Side-chain changes in a nanobody against UPF0225 protein CYQ88_06600

Target, UPF0225 protein CYQ88_06600 from Piscirickettsiaceae: MSKLCPCGSKKTYSNCCEPFHLGQATAQTAEALMRSRYSAYVLENETYLLKTWAKTTRPGQIPFEKGLVWTKLRVIKTQKGQATDTEGKVWFKAYYQQADQKGVMSEKSFFIRDEQSQWVYVNGEVR

Starting nanobody, numbered sequentially along the chain: ELQLVESGGGLVQAGGSLTVSCAASGRTDEIARQGWSRQAPGKERELVAVIRLDGDTSYADTVKGRFTISRDNAKNTLYLQMNSLKPEDTAMYYCAARLVSFGSKWYWGQGTQVTVSG

Here is the predicted structure of the unmutated complex.
Amino acid sequence: MSKLCPCGSKKTYSNCCEPFHLGQATAQTAEALMRSRYSAYVLENETYLLKTWAKTTRPGQIPFEKGLVWTKLRVIKTQKGQATDTEGKVWFKAYYQQADQKGVMSEKSFFIRDEQSQWVYVNGEVR
Amino acid sequence: ELQLVESGGGLVQAGGSLTVSCAASGRTDEIARQGWSRQAPGKERELVAVIRLDGDTSYADTVKGRFTISRDNAKNTLYLQMNSLKPEDTAMYYCAARLVSFGSKWYWGQGTQVTVSG
Repeated sequence: MSKLCPCGSKKTYSNCCEPFHLGQATAQTAEALMRSRYSAYVLENETYLLKTWAKTTRPGQIPFEKGLVWTKLRVIKTQKGQATDTEGKVWFKAYYQQADQKGVMSEKSFFIRDEQSQWVYVNGEVR
Repeated sequence: ELQLVESGGGLVQAGGSLTVSCAASGRTDEIARQGWSRQAPGKERELVAVIRLDGDTSYADTVKGRFTISRDNAKNTLYLQMNSLKPEDTAMYYCAARLVSFGSKWYWGQGTQVTVSG
């Protein structure tokens, strides 16, 4: 079934974030990881979120909220996080609807390479 | 910034009841879930009760059936009604909230002391 990827790339899910979620590919930049993790939040893919979370900051579980629907992602800018970097930052806005109200969450996310040289999420500053 | 201020703690006899309150201010429209934790002297903090935005609640086994969490959205105030109190319920009670976010951060109040004698 062909549907657009939640991350807003305008590609189908199967041609965008699904390979990452299935473990068939790994994100080559911090932004690509961040987009794949956003799609995982939309799809409530806890396994992918925990797998791509730095061990030092990883929670025991992801507290998905009933009635919270992520509707749009907008990447604002990046600092480092390219294929040759070892750390990266991504600023983004994630739009949501909760209990009939719309909102926006702004976050500056920090990413590093793990022991296998894969990009992982460390933490974020909201607003 | 989100601020959480507890009140209503005090001394109560075993078998008695007490309600503690938590007033939230700042960013209250961004709260995704709220709860109460407690910490007795020399022990680790224990999650006691959680209420989600949809009103769904959960409780630690040690308080189930005796404690009730509730929320007044018009006042931005969270409550914990504690009935059939036991000396083991003596603790500092902390209000907690989690904002809509991709992180796992909880915000905490300063706590209110509940002491159960007898």

All structures and binding effects described here were computed, not measured.

1. The D56E variant showed essentially unchanged predicted binding. D56, in the binder's CDR2, formed a salt bridge with target K66, and glutamate kept that pairing despite its extra methylene. Binder R33 lost its packing against target E65, with no evident net cost. Either acid seemed able to reach the flexible lysine, and the starting design remained the current lead.

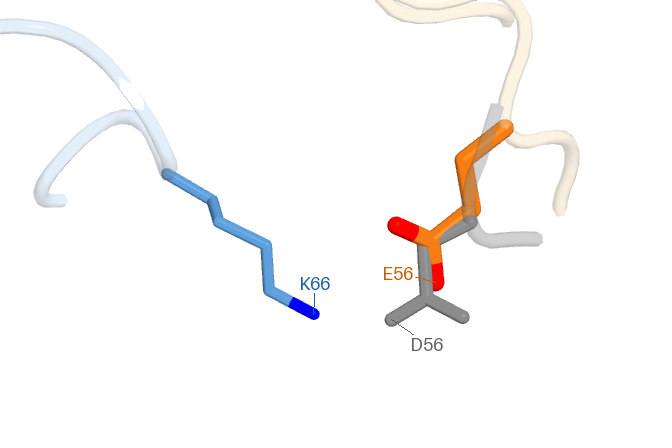
D56E beside target K66, with the old side chain in gray, the new one in orange and target residues in blue. Dashes in these pictures mark polar contacts in a single prediction; the discussion ignores those that don't recur across predictions.

2. According to the structural model, E30D+R33N decreased binding to the target. Of these CDR1 residues, E30 had only grazed target Y96 and R127, whereas R33 had lain against target E65 and formed a salt bridge with it. The variant could not be placed reliably on the target. Asparagine is short and neutral, which made R33N the likelier cause, but the two changes were not separated.

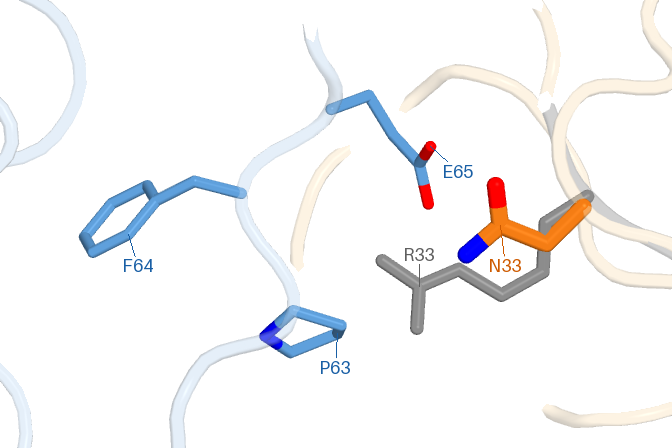
R33N near target P63, F64 and E65, with the variant superimposed on the earlier design's pose.

3. In the presence of A32N+L53G, predicted binding appeared diminished. A32 in CDR1 had rested against target E65, and L53 in CDR2 against target Q98 and A99. No dependable complex emerged, so there were no new contacts to inspect. The pair added polar bulk at one site and removed a hydrophobic side chain at the other, and either could have hurt.

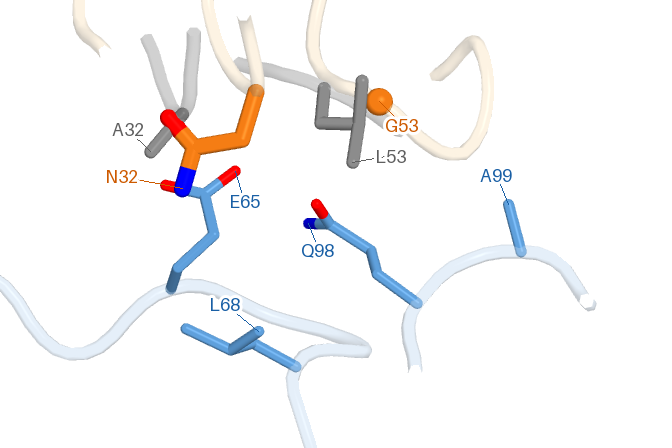
A32N+L53G with target E65, L68, Q98 and A99.

4. What A32L+R33L produced was weaker predicted binding. Both original CDR1 residues had touched target E65, and with leucines in their place the binding geometry became uncertain. Leucine offers a carboxylate neither an opposite charge nor a side-chain hydrogen bond, so losing the salt bridge was a plausible cause, as was crowding at binder position 32.

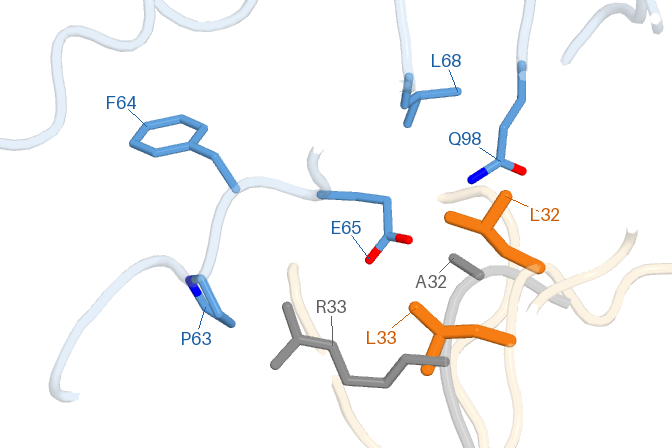
A32L+R33L with target P63, F64, E65, L68 and Q98.

5. The F102Y variant showed poorer predicted binding. F102 in CDR3 had occupied a largely hydrophobic pocket formed by target Y38, Y41, W70, F92, A94 and M105, while its backbone hydrogen-bonded to target Y41. Tyrosine gave no trustworthy bound structure. It adds only a hydroxyl, which suggested that the pocket lacked either the room for that group or a suitably placed partner to offset burying it.

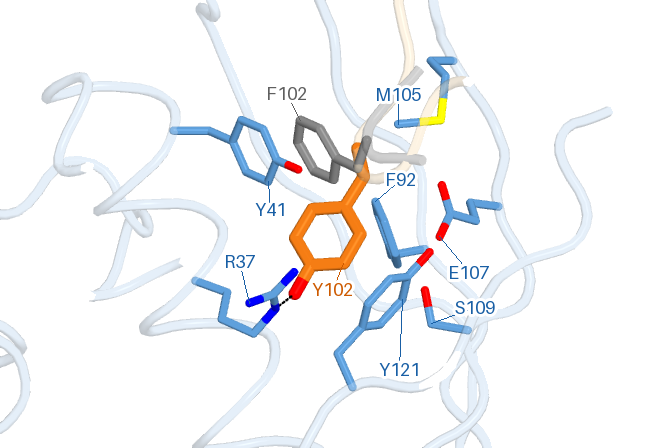
F102Y among target residues including Y41, F92, M105, E107 and Y121.

6. According to the model, R98V+V100W decreased binding. In CDR3, R98 had leaned on target P63, and V100 had sat against a hydrophobic patch made of target L68, W70 and Y96. The variant's position on the target was unresolved. Tryptophan may have been too large for the patch, or valine too short to reach the proline; the pair could not distinguish these explanations.

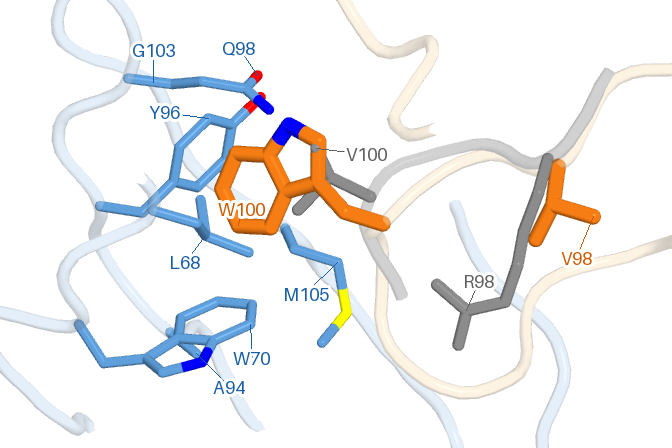
R98V+V100W overlaid on the earlier design's pose, with target residues including L68, W70 and Y96.

7. With R33Y present, binding appeared diminished in the prediction. This change isolated the CDR1 arginine that had paired with target E65, and no convincing complex was obtained without it. Tyrosine is large and can donate a hydrogen bond, but it has neither arginine's charge nor its flexibility, so the acidic site probably needed more than bulk.

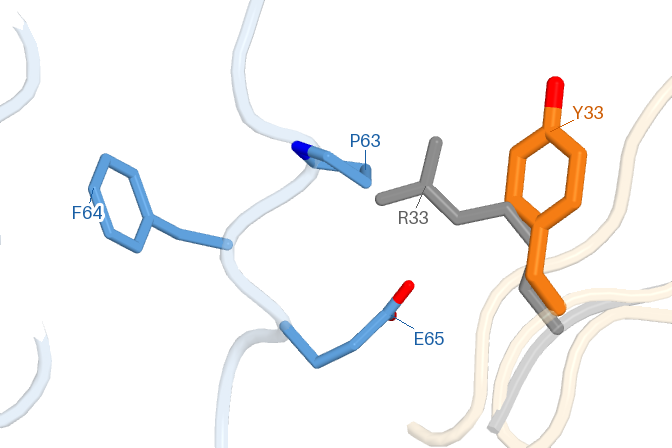
R33Y superimposed on the earlier design's pose, next to target P63, F64 and E65.

8. What F102L produced was roughly unaltered predicted binding. Leucine kept the backbone hydrogen bond to target Y41 and still touched target Y41, W70 and F92, although it no longer reached Y38, A94 or M105. The pocket apparently did not require an aromatic ring at this CDR3 position, provided the side chain was hydrophobic. With no clear gain, the current lead kept F102.

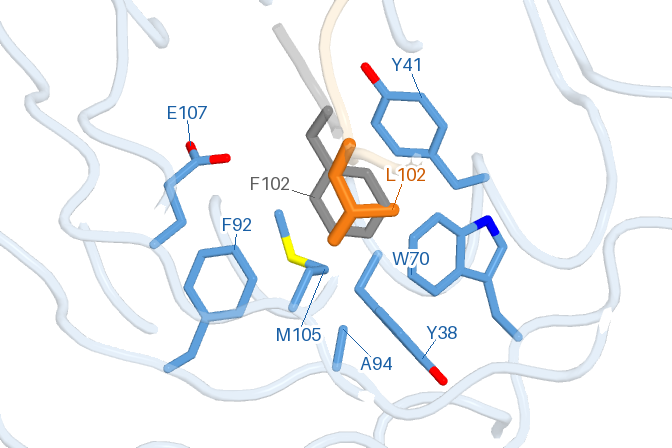
F102L with target Y38, Y41, W70, F92, A94, M105 and E107.

9. The V100T+F102S variant showed poorer computed binding. The original CDR3 side chains had covered the patch and the pocket on either side of target W70, and their replacements yielded no reliable placement. Threonine puts a hydroxyl where valine had a methyl, and serine is far smaller and more polar than phenylalanine. Lost hydrophobic burial was the likely reason, though each change's share was unknown.

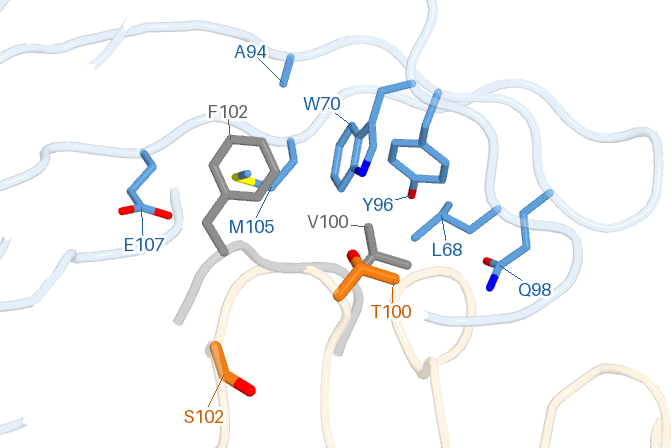
V100T+F102S overlaid on the earlier design's pose, with target residues including L68, W70, Y96 and M105.

10. According to the structural model, L53H+F102Y decreased binding. L53 had touched target Q98 and A99, and F102 had filled the pocket, but the variant's contacts could not be assigned with confidence. F102Y had already been unfavorable alone, so the result said little about histidine in CDR2, except that it did not rescue the tyrosine.

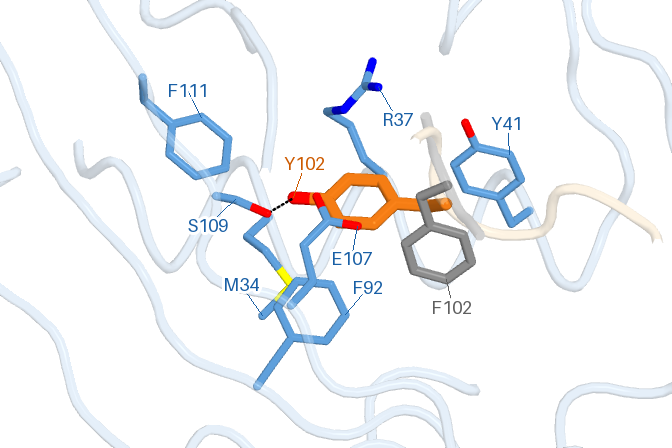
F102Y with target residues including R37, Y41, F92, E107 and F111.

11. In the presence of F102M, predicted binding appeared enhanced. Methionine retained the contacts with target Y38, Y41, W70, F92 and M105 and the backbone hydrogen bond to Y41, giving up only target A94. The contacts alone did not explain the gain, though a flexible, nonpolar side chain may have settled more comfortably into the pocket. This variant became the current lead.

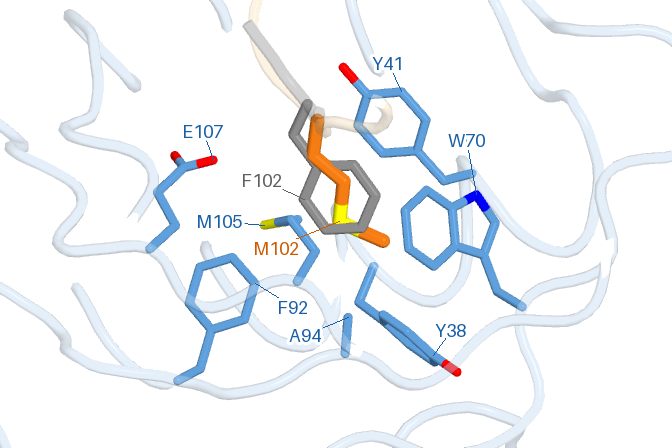
F102M with target Y38, Y41, W70, F92, A94, M105 and E107.

12. What V100I produced on that background was much tighter predicted binding. Isoleucine met the same target residues as valine, L68, W70 and Y96, and probably filled the patch better by adding one carbon while keeping the branched shape. Elsewhere, binder R27 gained packing against target V126 and a hydrogen bond to its backbone, and the backbone of binder L53 gained a hydrogen bond to target E65. Binder R98 lost a salt bridge that it had made with E65 in the previous lead. The benefit may therefore have involved a wider resettling of the loops. The current lead now carried V100I+F102M.

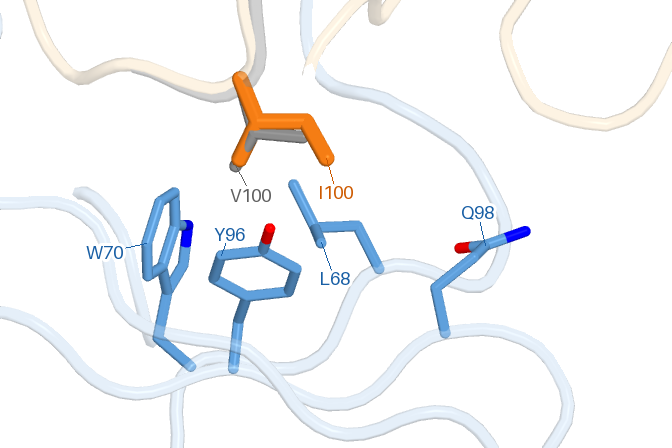
V100I with target L68, W70, Y96 and Q98.

13. The L53G variant showed poorer predicted binding than the current lead. This CDR2 leucine had nestled against target E65, L68 and Q98, with its backbone hydrogen-bonded to E65. Glycine made no persistent contact with the target. Even the backbone bond disappeared, suggesting that leucine helped hold the loop in position as well as supplying contact surface.

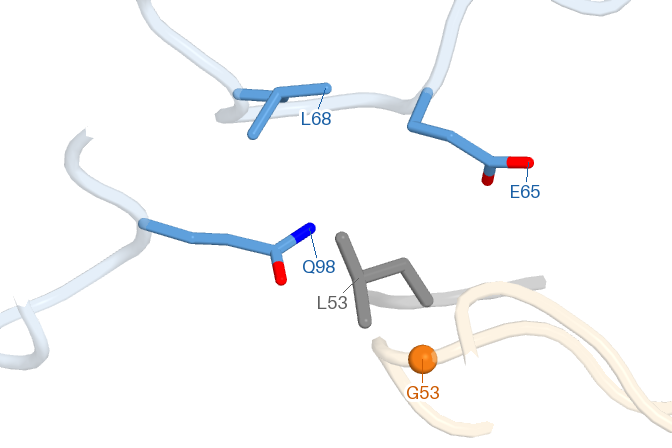
L53G with target E65, L68 and Q98.

14. According to the model, R33F decreased binding sharply. In the current lead, R33 lay along target P63 and E65, donated a hydrogen bond to the backbone of target F64 and formed the salt bridge with E65. A phenylalanine side chain can make neither polar interaction, and no credible bound arrangement was found. As with R33Y, an aromatic ring seemed a poor substitute for arginine against this target loop.

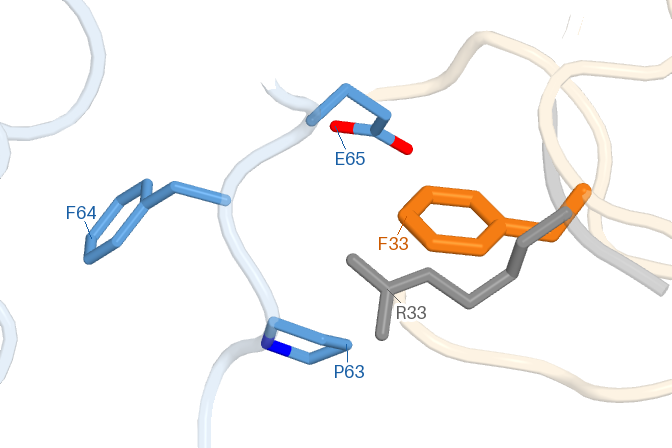
R33F with target P63, F64 and E65.

15. In the presence of M102F+G103N, modelled binding appeared enhanced. The restored phenylalanine regained target A94, and its backbone now hydrogen-bonded to target E107 and Y121 as well as Y41. Its CDR3 neighbor G103 had only brushed target Y41, W53, E107 and Y121, whereas N103 rested on target G124 and hydrogen-bonded to its backbone. Binder I100 lost contact with target L68. Methionine's earlier advantage over phenylalanine made asparagine a tempting explanation, but the background differed and G103N was never tested alone, so the credit stayed with the pair. Both changes joined V100I in the current lead.

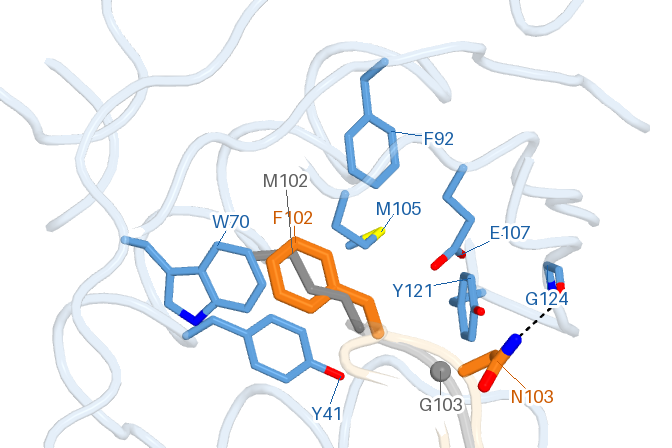
M102F+G103N with target Y41, W70, F92, M105, E107, Y121 and G124.

16. What A32Y produced was far weaker predicted binding. Tyrosine still touched target E65, as alanine had, but the adjacent binder R33 lost its packing against target P63 and E65 and its hydrogen bond to the F64 backbone. The large ring probably displaced the arginine, preserving its own contact at the expense of a more valuable CDR1 neighbor. The current lead kept A32.

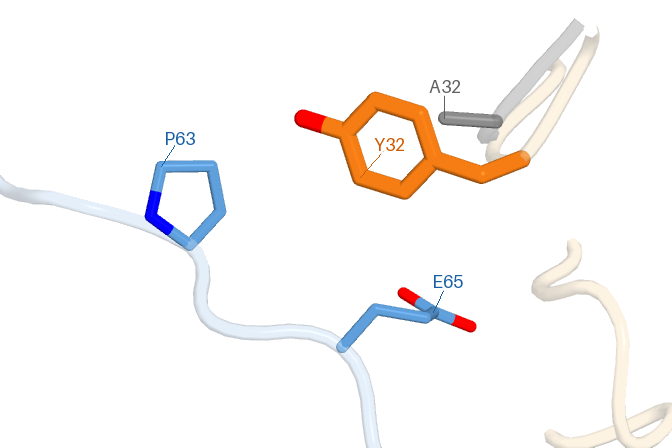
A32Y with target P63 and E65.

17. The F102Y variant of the current lead showed much poorer predicted binding. F102 had filled the hydrophobic pocket, with backbone hydrogen bonds to target Y41, E107 and Y121, and tyrosine again left the complex poorly defined. The improved surroundings did not make the hydroxyl acceptable, supporting the inference that the mismatch lay in the pocket itself.

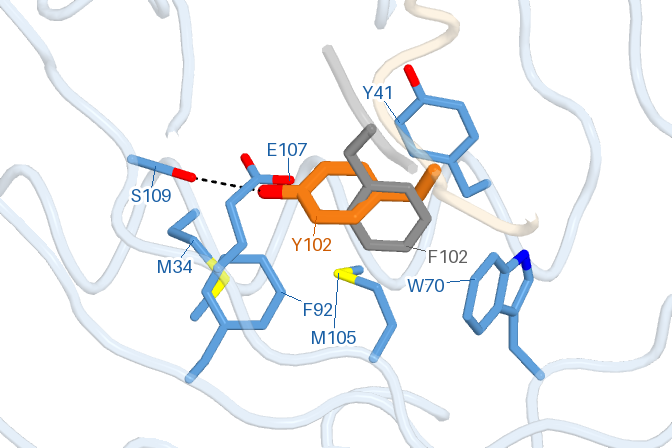
F102Y among target residues including Y41, W70, F92, M105 and E107.

The best design overall was variant 15, which was predicted to bind far better than the start and had a confidently modelled interface. Its net changes were V100I+G103N, since position 102 had returned to phenylalanine.

Final sequence: ELQLVESGGGLVQAGGSLTVSCAASGRTDEIARQGWSRQAPGKERELVAVIRLDGDTSYADTVKGRFTISRDNAKNTLYLQMNSLKPEDTAMYYCAARLISFNSKWYWGQGTQVTVSG

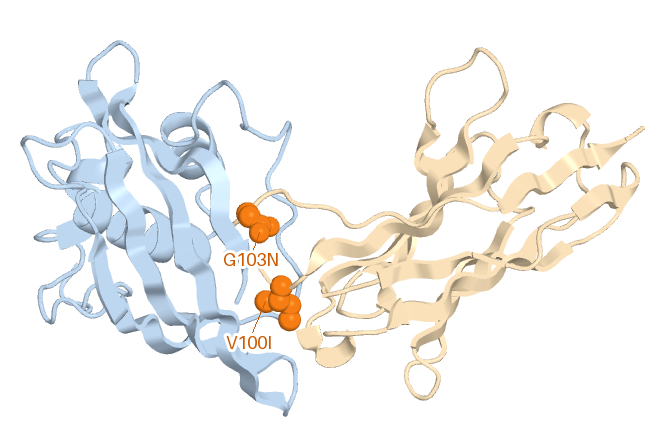
The whole final complex, with the target in pale blue, the binder in pale orange and the side chains that differ from the start as orange spheres.

For this target, the predictions favored a hydrophobic CDR3 anchor surrounded by polar contacts. Binder position 102 needed a sizeable nonpolar side chain for the pocket around target Y41, W70 and F92. Phenylalanine, leucine and methionine all served, with methionine ahead on the starting background. The best design paired F102 with N103, which reached the backbone of target G124. Position 100 strongly favored isoleucine over valine against target W70 and Y96.

Outside CDR3, the predictions favored arginine at binder position 33 for the target loop from P63 to E65, a small residue such as alanine at 32 beside it, and leucine at 53 against target E65, L68 and Q98. The final model also had binder R27 against target V126 and R127, binder R98 on target P63, binder L99 on target V126, and binder S104 on target W53 and P59, though none of these was tested individually. Either acid was tolerated at binder position 56.

The changes predicted to hurt on their own were tyrosine at binder position 102, an aromatic ring at 32 or 33, and glycine at 53. Small polar residues at 100 and 102, and tryptophan at 100, also looked worth avoiding, although that evidence came only from paired changes.